Engineer: The target is a barstar (barnase inhibitor) domain-containing protein from Xanthomonadales.

Target sequence: MSSTIDFADAQRNGAYLVGETDLDTLDAAAHDEGHLVRRISLAGCRDKSDLLQRIAKSLAFPATFGANWDALADCLGDLGWLPQAGGYAWLFDHADELRDASENDFDVLCDALDDACKRWKDRGTPCFAFLALPDDAFTSR

Starting minibinder: DEFEEYLDELDRFEDFLEEFAAANDGEEKEEAERLYRKLRRNILGERNYEELEELFEELIEIFESQ

Structure prediction before any mutation:
């Protein structure tokens, strides 16, 4: 199921939890669709400050980035400093490590990503965020 | 096949949630929003389809309780 989302369809924009084993397949599929793809490793990520710095680095946020949730939302909805692309795909590896360290920061991140993807949906631009968890970490846990 | 059906149900549930939220407030609205977000986040990665169906059923039950 995890590899069947239509990356060309902005109606499907959103933030999704995926298995660790799905991430390379999603990376390749988004790239093949012509999307700008960036990986953000959350290995060892324990708090909001570290999280925001990793995102800012991977997505080349402007030096004026204020390193707070509102600033993240503004940058994710702008992306104007990045190369033009058909759409966007953000791949968060080891996202369980942030969730284990701070469930609240993880939840706020997911909501912020989903909200940003919805704004791109309104503009007709594909935008997807995938957060990788171990297979045993889904709803059945 | 079943995945496309789940995505289509999510689209319909988003519409119902907007109507539900406009007509309700308090605990039922918050619970419906929580369940919808949980369902949407897990739709791709959850391999146990029975768990997904249980989430759909819980959300339907909230919608029908009004």
């Amino acid at each position: 199921m995890s590899s069947t989302i239509d990356f060309a369809d902005a109606q499907r924009n959103g933030a999704y939890l995926v298995g660790e084993t799905d991430l390379d397949t999603l990376d390749a599929a988004a790239h093949d669709e012509g999307h700008l793809v960036r990986r953000i490793s959350l290995a060892g990520c324990r708090d909001k400050s570290d999280l925001l710095q990793r995102i800012a680095k991977s997505l080349a946020f402007p030096a004026t980035f204020g390193a707070n949730w509102d600033a993240l939302a503004d940058c994710l909805g702008d992306l104007g400093w990045l190369p033009q692309a058909g759409g966007y795909a953000w791949l968060f590896d080891h996202a369980d490590e942030l969730r284990d360290a701070s469930e609240n920061d993880f939840d706020v991140l997911c909501d912020a990503l989903d909200d940003a993807c919805k704004r791109w949906k309104d503009r007709g631009t594909p935008c997807f965020a995938f957060l990788a968890l171990p297979d045993d970490a889904f709803t059945s846990r | 096949d079943e995945f496309e059906e789940y995505l289509d149900e999510l689209d319909r549930f988003e519409d119902f949630l907007e109507e539900f939220a406009a007509a309700n407030d308090g605990e039922e609205k918050e619970e419906a929003e929580r369940l919808y977000r949980k369902l949407r986040r897990n739709i791709l990665g959850e391999r146990n389809y029975e768990e997904l169906e249980e989430l759909f059923e819980e959300l339907i039950e909230i919608f029908e309780s009004q």

Analyst: All structures and outcomes here are computed predictions, with no binding measurements behind them.

Engineer: The first round is p.Leu7Asp/p.Arg41Gln. Binder Leu7, in helix 1, rests against target Arg12. Binder Arg41, in helix 2, touches target Leu17 and Cys110 and forms salt bridges with Asp107 and Asp111. Is the variant a stronger binder?

Analyst: No, it's predicted to be far weaker, with no reliable placement on the target. Glutamine lacks the charge to pair with those aspartates, and aspartate offers less packing surface than leucine. Either could matter. The starting design remains the parent sequence.

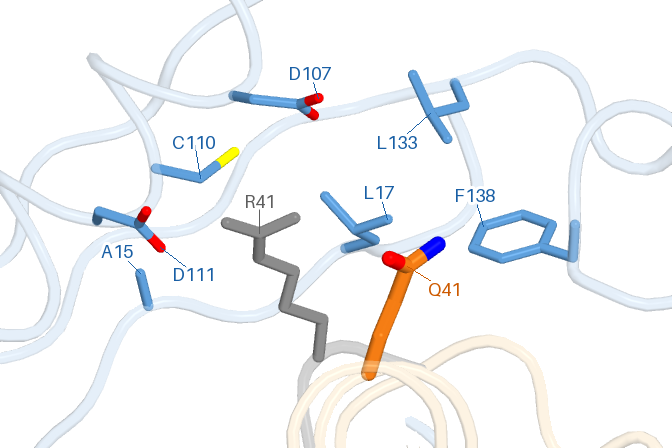
Binder p.Arg41Gln overlaid on the parent pose near target Leu17, Asp107 and Asp111, with the old side chain gray, the new one orange and target residues blue. Dashes in these pictures mark polar contacts in a single prediction; a bond that most other predictions lack is treated as absent in the text.

Engineer: Binder Glu46, in the loop after helix 2, hydrogen-bonds to target Thr139 and Ser140, while binder Tyr49 lies against target Met1. What would you expect p.Glu46Pro/p.Tyr49Asn to do to binding?

Analyst: Probably nothing, so the parent sequence stays. Pro46 settles against target Gly19, Asp135 and Phe138, and Asn49 makes no lasting contact. Binder Arg37 gains a salt bridge while Arg40 and Arg47 lose theirs, so gains and losses may cancel.

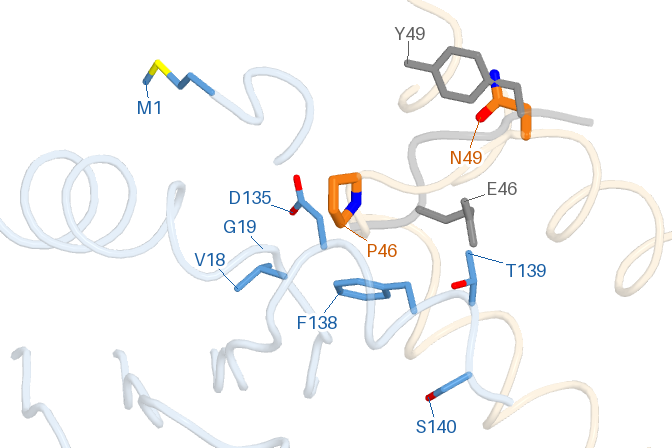
Binder p.Glu46Pro/p.Tyr49Asn with target Met1, Gly19, Asp135 and Phe138.

Engineer: In helix 1, binder Phe3 touches target Thr4, and binder Asp8 pairs with target Arg12. How does p.Phe3Asp/p.Asp8Asn alter the interaction?

Analyst: The predicted interaction is diminished, and the docking becomes uncertain. Losing a nonpolar contact, a charge pair or both may loosen this helix's hold. Neither substitution is kept.

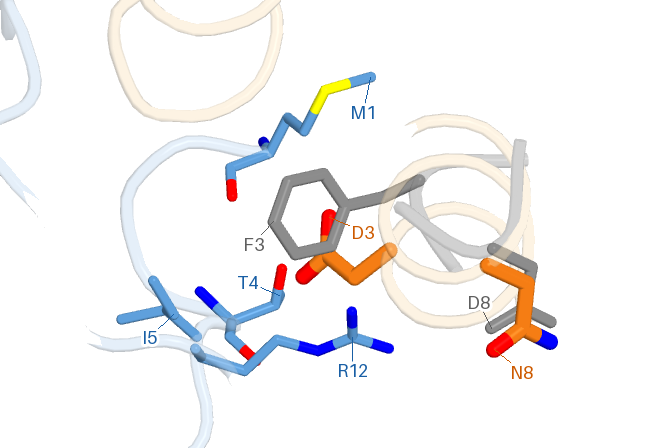
Binder p.Phe3Asp/p.Asp8Asn overlaid on the parent pose near target Thr4 and Arg12.

Engineer: Next is p.Arg41His/p.Asn42Ile. Binder Arg41 reaches target Asp107 and Asp111, while its neighbor Asn42 only grazes target Leu17 and Phe138. Is this a stronger binder?

Analyst: No, it's predicted to be much weaker and is dropped. No dependable pose emerges. Histidine is shorter than arginine and mostly neutral, so it probably serves the acidic patch poorly, though Ile42 may contribute.

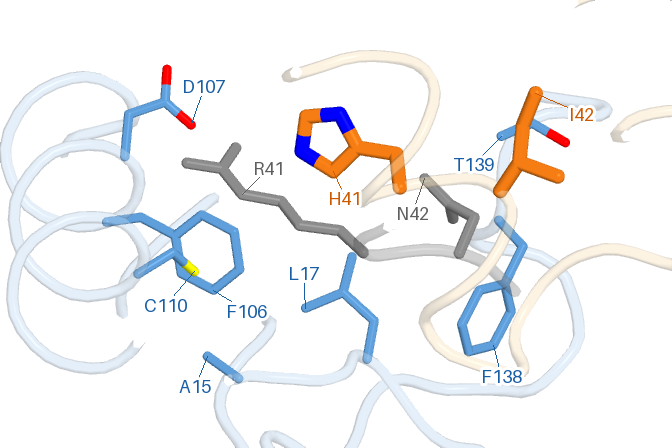
Binder p.Arg41His/p.Asn42Ile overlaid on the parent pose near target Leu17, Asp107 and Phe138.

Engineer: What would you expect from p.Phe3Tyr/p.Asn48Asp? Binder Phe3 sits on target Thr4, and the binder's loop residue Asn48 brushes target Ser140.

Analyst: Probably no change in binding, and the parent sequence stands. Tyr3 keeps the contact with target Thr4, suggesting the added hydroxyl is tolerated. Asp48 has no persistent partner, but there was little contact to lose.

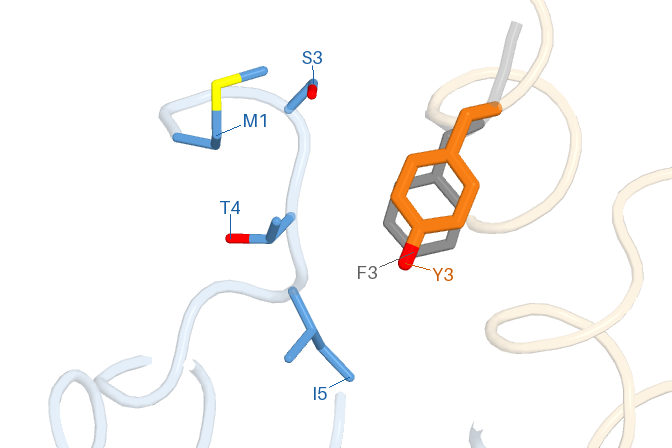
Binder p.Phe3Tyr beside target Ser3, Thr4 and Ile5.

Engineer: Binder Leu7 leans on target Arg12, and binder Ile60, in helix 3, has no regular target contact. How does p.Leu7Phe/p.Ile60Arg alter the interaction?

Analyst: It's enhanced in the prediction, and this becomes the parent sequence. Phe7 reaches target Tyr16 as well as Arg12, while Arg60 stays off the interface. Binder Arg37 pairs with target Asp115, and binder Arg40 gains hydrogen bonds to target Gln11 and Tyr16, although binder Asp8 and Arg40 lose salt bridges. The broader aromatic face is a plausible cause, but the substitutions aren't separated.

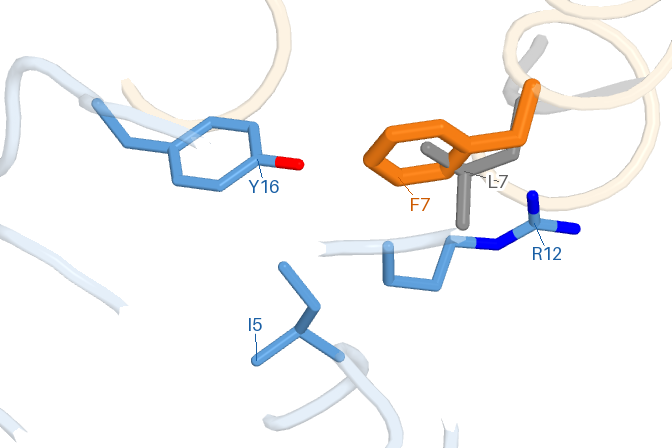
Binder p.Leu7Phe with target Ile5, Arg12 and Tyr16.

Engineer: Binder Asp1, at the chain's tip, holds nothing on the target, and binder Phe3 touches target Thr4. Is p.Asp1Ser/p.Phe3Leu a stronger binder?

Analyst: Yes, it's predicted to be stronger, and both carry forward. Leu3 contacts target Ser3 and Thr4, while Ser1 remains free. Position 3 apparently doesn't need a ring, though the small contact change doesn't show which substitution helps.

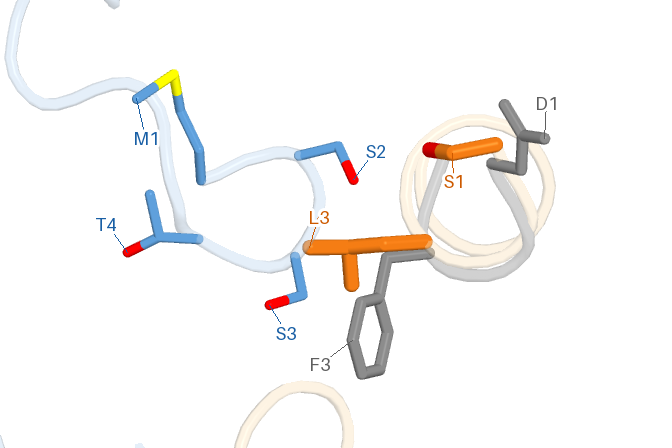
Binder p.Asp1Ser/p.Phe3Leu near target Met1, Ser2, Ser3 and Thr4.

Engineer: Now p.Glu4Ala/p.Leu39Val/p.Leu55Met, one substitution in each binder helix, none at a residue in steady contact with the target. What should that do to binding?

Analyst: Probably strengthen it, giving a new parent sequence. The new residues don't engage the target either. Elsewhere, binder Asp11 hydrogen-bonds to target Gln11 and binder Arg41 pairs with target Asp114, though binder Arg40 comes near the like-charged target Arg12. A subtle shift in helix packing could be responsible.

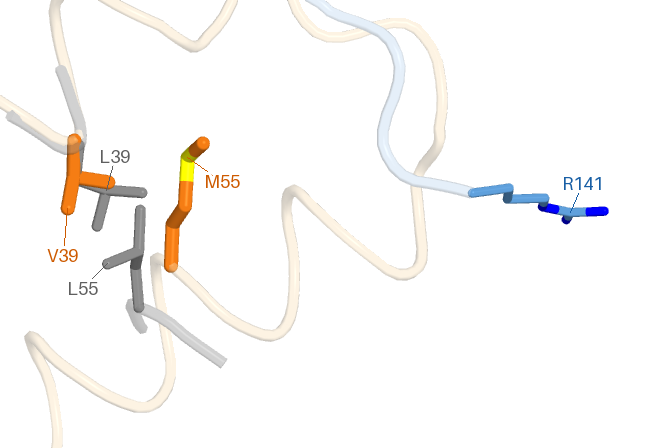
Binder p.Leu39Val/p.Leu55Met with target Arg141.

Engineer: Binder Leu3 lies against target Ser3. Binder Arg41 now pairs with target Asp111 and Asp114, touches Cys110 and shares a backbone hydrogen bond with Leu17. How does p.Leu3Phe/p.Arg41Ile alter the interaction?

Analyst: The modelled interaction is greatly diminished, so both are discarded. Phe3 returns to target Thr4. Ile41 keeps the backbone bond and nestles against target Tyr16, Leu17 and Cys110, but has no salt bridges. Since earlier parent sequences carried Phe3, the missing charge is the likelier cause, even with binder Arg40 picking up target Asp114.

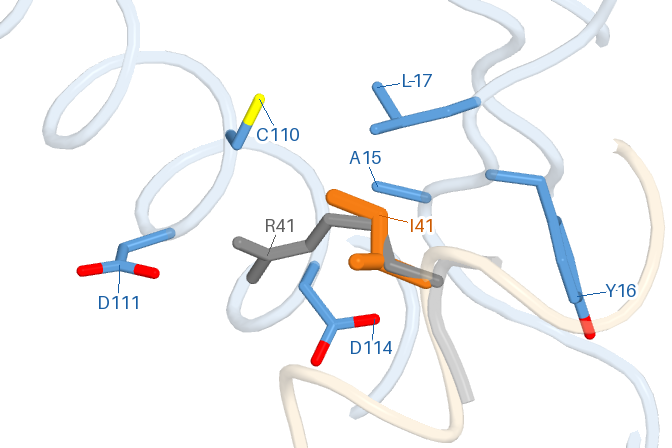
Binder p.Arg41Ile among target Tyr16, Leu17, Cys110, Asp111 and Asp114.

Engineer: Consider p.Glu14Trp/p.Leu44Phe/p.Glu50Ile. Binder Glu14, in helix 1, hydrogen-bonds to target Gln11 and pairs with Lys121. Binder Leu44, in helix 2, sits on target Ile5 and Tyr16, and binder Glu50 has no stable partner. Is it a stronger binder?

Analyst: No, it's predicted to be far weaker, without a trustworthy pose, and isn't kept. Tryptophan can't replace a salt bridge, and phenylalanine may fit leucine's site poorly, but three simultaneous substitutions leave the cause open.

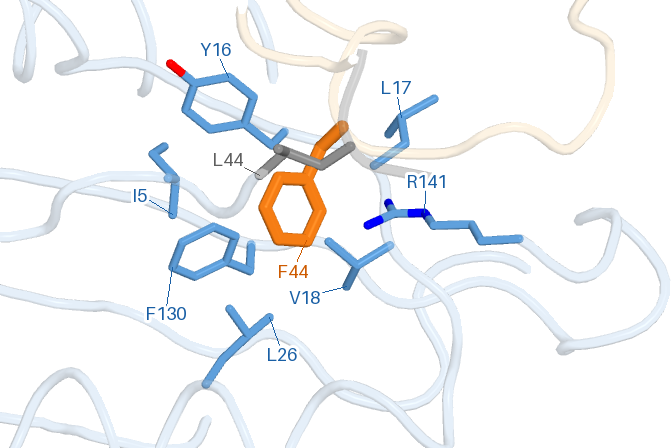
Binder p.Leu44Phe near target Ile5, Tyr16, Val18 and Phe130.

Engineer: In helix 2, binder Arg37 pairs with target Asp111 and Asp115, and binder Arg41 with target Asp111 and Asp114. What would you expect of p.Arg37Trp/p.Arg41Glu?

Analyst: Probably much weaker binding, so the parent sequence holds. The variant finds no convincing position. Two positive charges disappear and a negative one would face the target's aspartates, which likely turns attraction into repulsion.

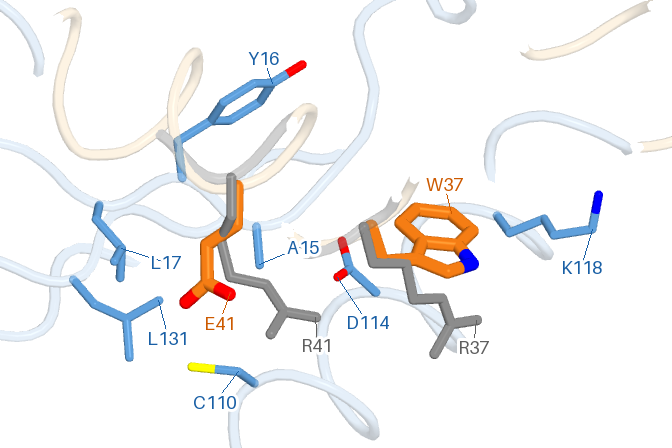
Binder p.Arg37Trp/p.Arg41Glu overlaid on the parent pose near target Cys110, Asp114 and Lys118.

Engineer: How does p.Phe16Arg/p.Tyr49Pro alter the interaction? Neither binder Phe16, in helix 1, nor binder Tyr49, at the start of helix 3, consistently touches the target now.

Analyst: The computed interaction is enhanced, and the pair joins the parent sequence. Neither new residue contacts the target, but binder Arg41 gains a hydrogen bond to the backbone of target Cys110. Proline often suits a helix's first turn, so an effect on the binder's own shape is possible.

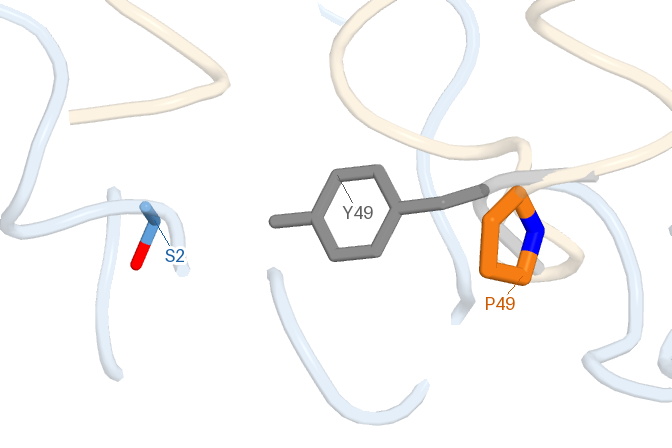
Binder p.Tyr49Pro with target Ser2.

Engineer: Binder Phe13, in helix 1, and Phe63, in helix 3, also lack steady target contacts. Is p.Phe13Glu/p.Phe63Leu a stronger binder?

Analyst: Yes, stronger by prediction, and it becomes the parent sequence. Both positions remain off the interface. Binder Phe7 adds target Ile5 and binder Arg37 adds target Asp114, while binder Arg40 gives up hydrogen bonds to the backbone of target Gln11 and Asn13 and moves clear of Arg12. The benefit seems indirect, perhaps from better seating and less repulsion.

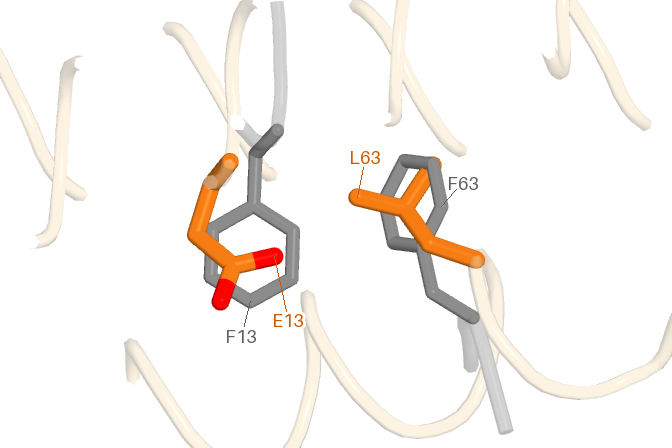
Binder p.Phe13Glu/p.Phe63Leu, with no target residue near enough to draw.

Engineer: Next is p.Asp11Tyr/p.Arg37Lys/p.Gly45Phe. Binder Asp11 bonds with target Gln11 and Arg12, and binder Arg37 spans target Asp111, Asp114 and Asp115. Binder Gly45, ending helix 2, makes a backbone hydrogen bond with target Leu17. What should happen to binding?

Analyst: It probably weakens greatly, and nothing carries forward. Tyr11 still touches target Gln11 and Arg12 but loses the salt bridge, and Lys37 reaches only target Asp115. Phe45 spreads across target Leu17, Val18, Leu133 and their surroundings, yet the backbone bond is gone. The extra packing apparently can't repay these polar losses, whichever matters most.

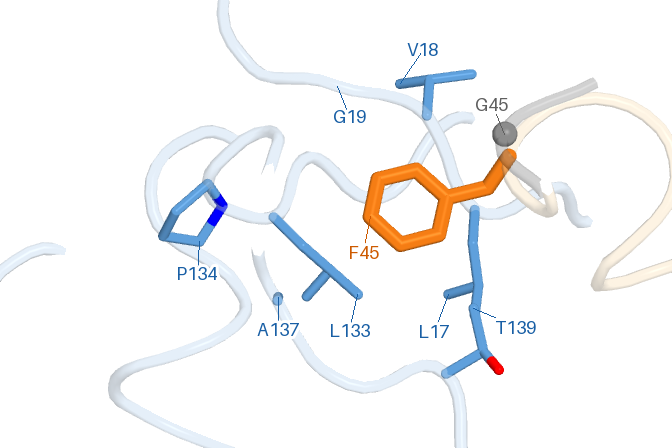
Binder p.Gly45Phe among target Leu17, Val18, Gly19 and Leu133.

Engineer: Binder Glu19, in helix 1, and Lys29, in helix 2, have no lasting target partners. How does p.Glu19Ala/p.Lys29Ala alter the interaction?

Analyst: The prediction leaves it essentially unaltered, and the parent sequence stays. Neither alanine reaches the target. Binder Arg37 loses its salt bridge to target Asp114, suggesting that this particular link is dispensable.

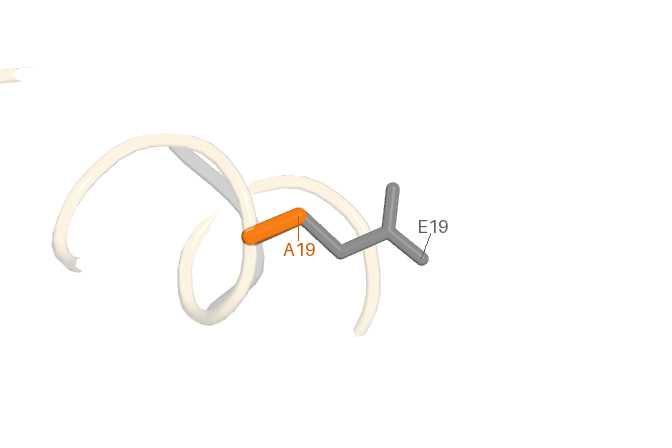
Binder p.Glu19Ala, with no target residue within drawing range.

Engineer: Binder Asp11 hydrogen-bonds to target Gln11 and pairs with Arg12, while binder Glu51, in helix 3, rests on target Thr139. Is p.Asp11Asn/p.Glu51Ser a stronger binder?

Analyst: No, it's predicted to be weaker and is set aside. Both new residues lose hold of the target, and binder Glu14's bond to target Gln11 goes too. Asparagine has nearly aspartate's shape, which points to charge mattering at position 11, although the shorter Ser51 could also cost something.

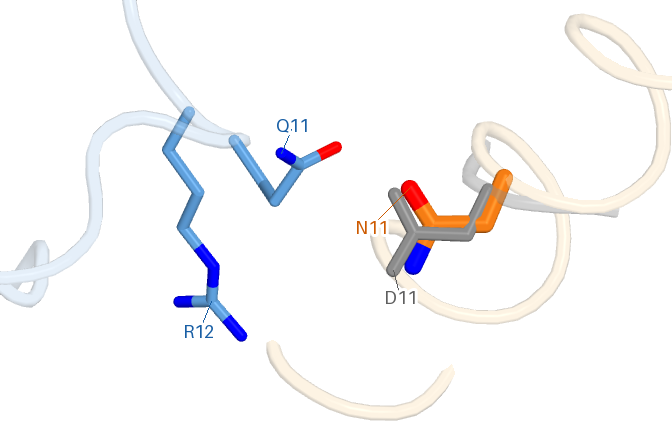
Binder p.Asp11Asn beside target Gln11 and Arg12.

Engineer: Binder Arg40 lies along target Gly14 and Tyr16 and pairs with Asp114. Binder Leu44 covers target Ile5, Tyr16 and Val18. What would you expect p.Arg40Gln/p.Leu44Tyr to do?

Analyst: Probably weaken binding, so neither is retained. Tyr44 touches the same residues as leucine. Gln40 keeps target Tyr16 and hydrogen-bonds to Asp114 and Lys118, but both it and binder Arg41 lack their former salt bridges to target Asp114. Lost charge pairing may explain it, or the larger ring may nudge the helix.

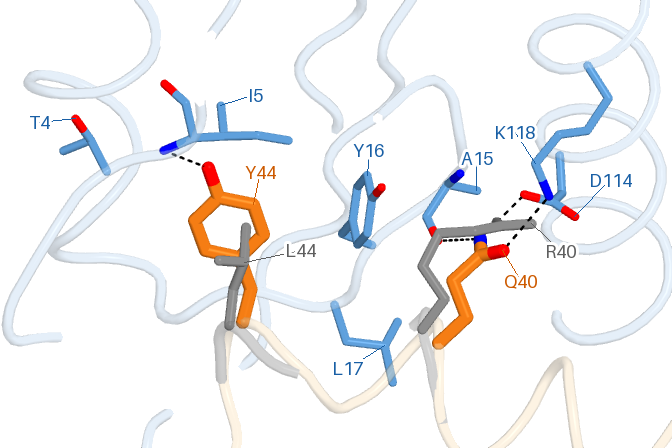
Binder p.Arg40Gln/p.Leu44Tyr with target Ile5, Tyr16, Asp114 and Lys118.

Engineer: Binder Arg40 and Arg41 both pair with target Asp114, and Arg41 also holds target Asp111, Cys110 and the Leu17 backbone. How does p.Arg40Asn/p.Arg41Met alter the interaction?

Analyst: The predicted interaction is sharply diminished, and the parent sequence is unchanged. Asn40 hydrogen-bonds to target Asp114 and the Ala15 backbone. Met41 keeps the backbone bond and contacts target Ala15, Leu17 and Cys110. Neither forms a salt bridge, so neutral contacts seem a poor substitute here.

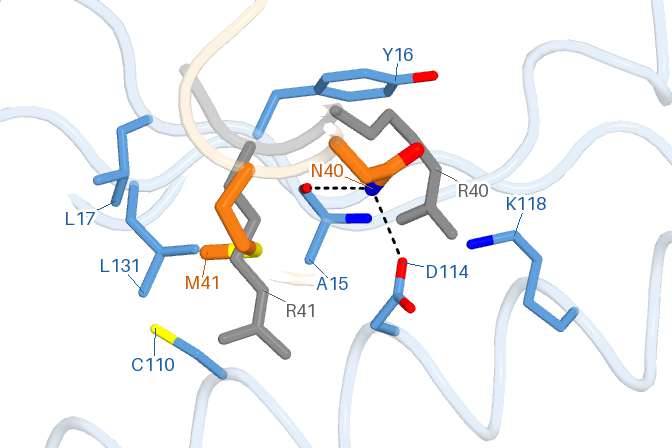
Binder p.Arg40Asn/p.Arg41Met with target Ala15, Leu17, Cys110 and Asp114.

Engineer: And p.Arg40Met/p.Arg41Gln, replacing the same binder arginines that pair with target Asp111 and Asp114? Is that a stronger binder?

Analyst: No, it's predicted to be far weaker, with no settled pose, and is dropped. Both side chains are fairly long but uncharged, suggesting that reach alone doesn't satisfy this patch.

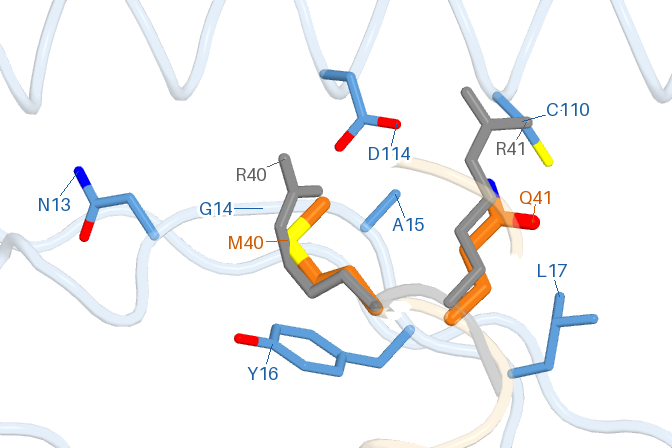
Binder p.Arg40Met/p.Arg41Gln overlaid on the parent pose near target Tyr16, Leu17, Cys110 and Asp114.

Engineer: Which design comes out best overall?

Analyst: The parent sequence reached with p.Phe13Glu/p.Phe63Leu. It's predicted to bind far better than the start, with a confidently modelled interface, and carries p.Asp1Ser/p.Phe3Leu/p.Glu4Ala/p.Leu7Phe/p.Phe13Glu/p.Phe16Arg/p.Leu39Val/p.Tyr49Pro/p.Leu55Met/p.Ile60Arg/p.Phe63Leu.

Its sequence is: SELAEYFDELDREEDRLEEFAAANDGEEKEEAERLYRKVRRNILGERNPEELEEMFEELREILESQ

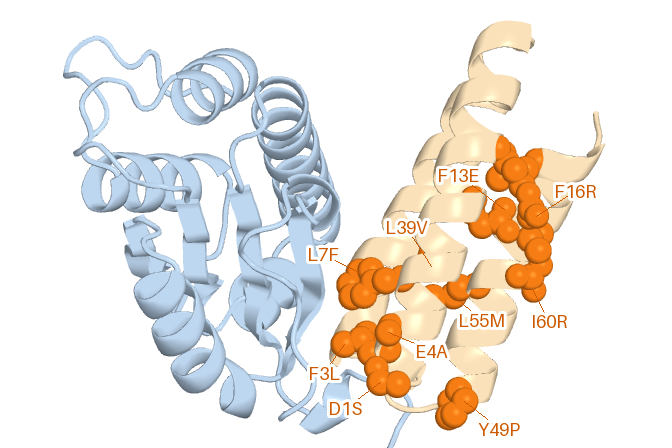
The whole final complex, with the target pale blue, the binder pale orange and side chains that differ from the start as orange spheres.

Engineer: What does this target want from a binder?

Analyst: Above all, the predictions favor arginines at binder positions 37, 40 and 41, facing target Asp111, Asp114 and Asp115. Every variant replacing Arg41 fares far worse, though each carries another substitution too.

They also favor nonpolar packing around target Tyr16, supplied by binder Phe7, Ile43 and Leu44, with binder Leu3 against target Thr4. Binder Gly45 makes a backbone bond to target Leu17. Acidic side chains at binder positions 11 and 14 complement target Arg12 and Lys121, while the binder loop meeting target Thr139 and Ser140 seems more tolerant.

The predictions argue against neutralizing those charge pairs or trading them for bulk. Aromatic rings at binder positions 44 and 45 appear only in poorer variants, though never alone. Several predicted gains come from positions without target contacts, so the rest of the binder is worth varying while these interface residues are preserved.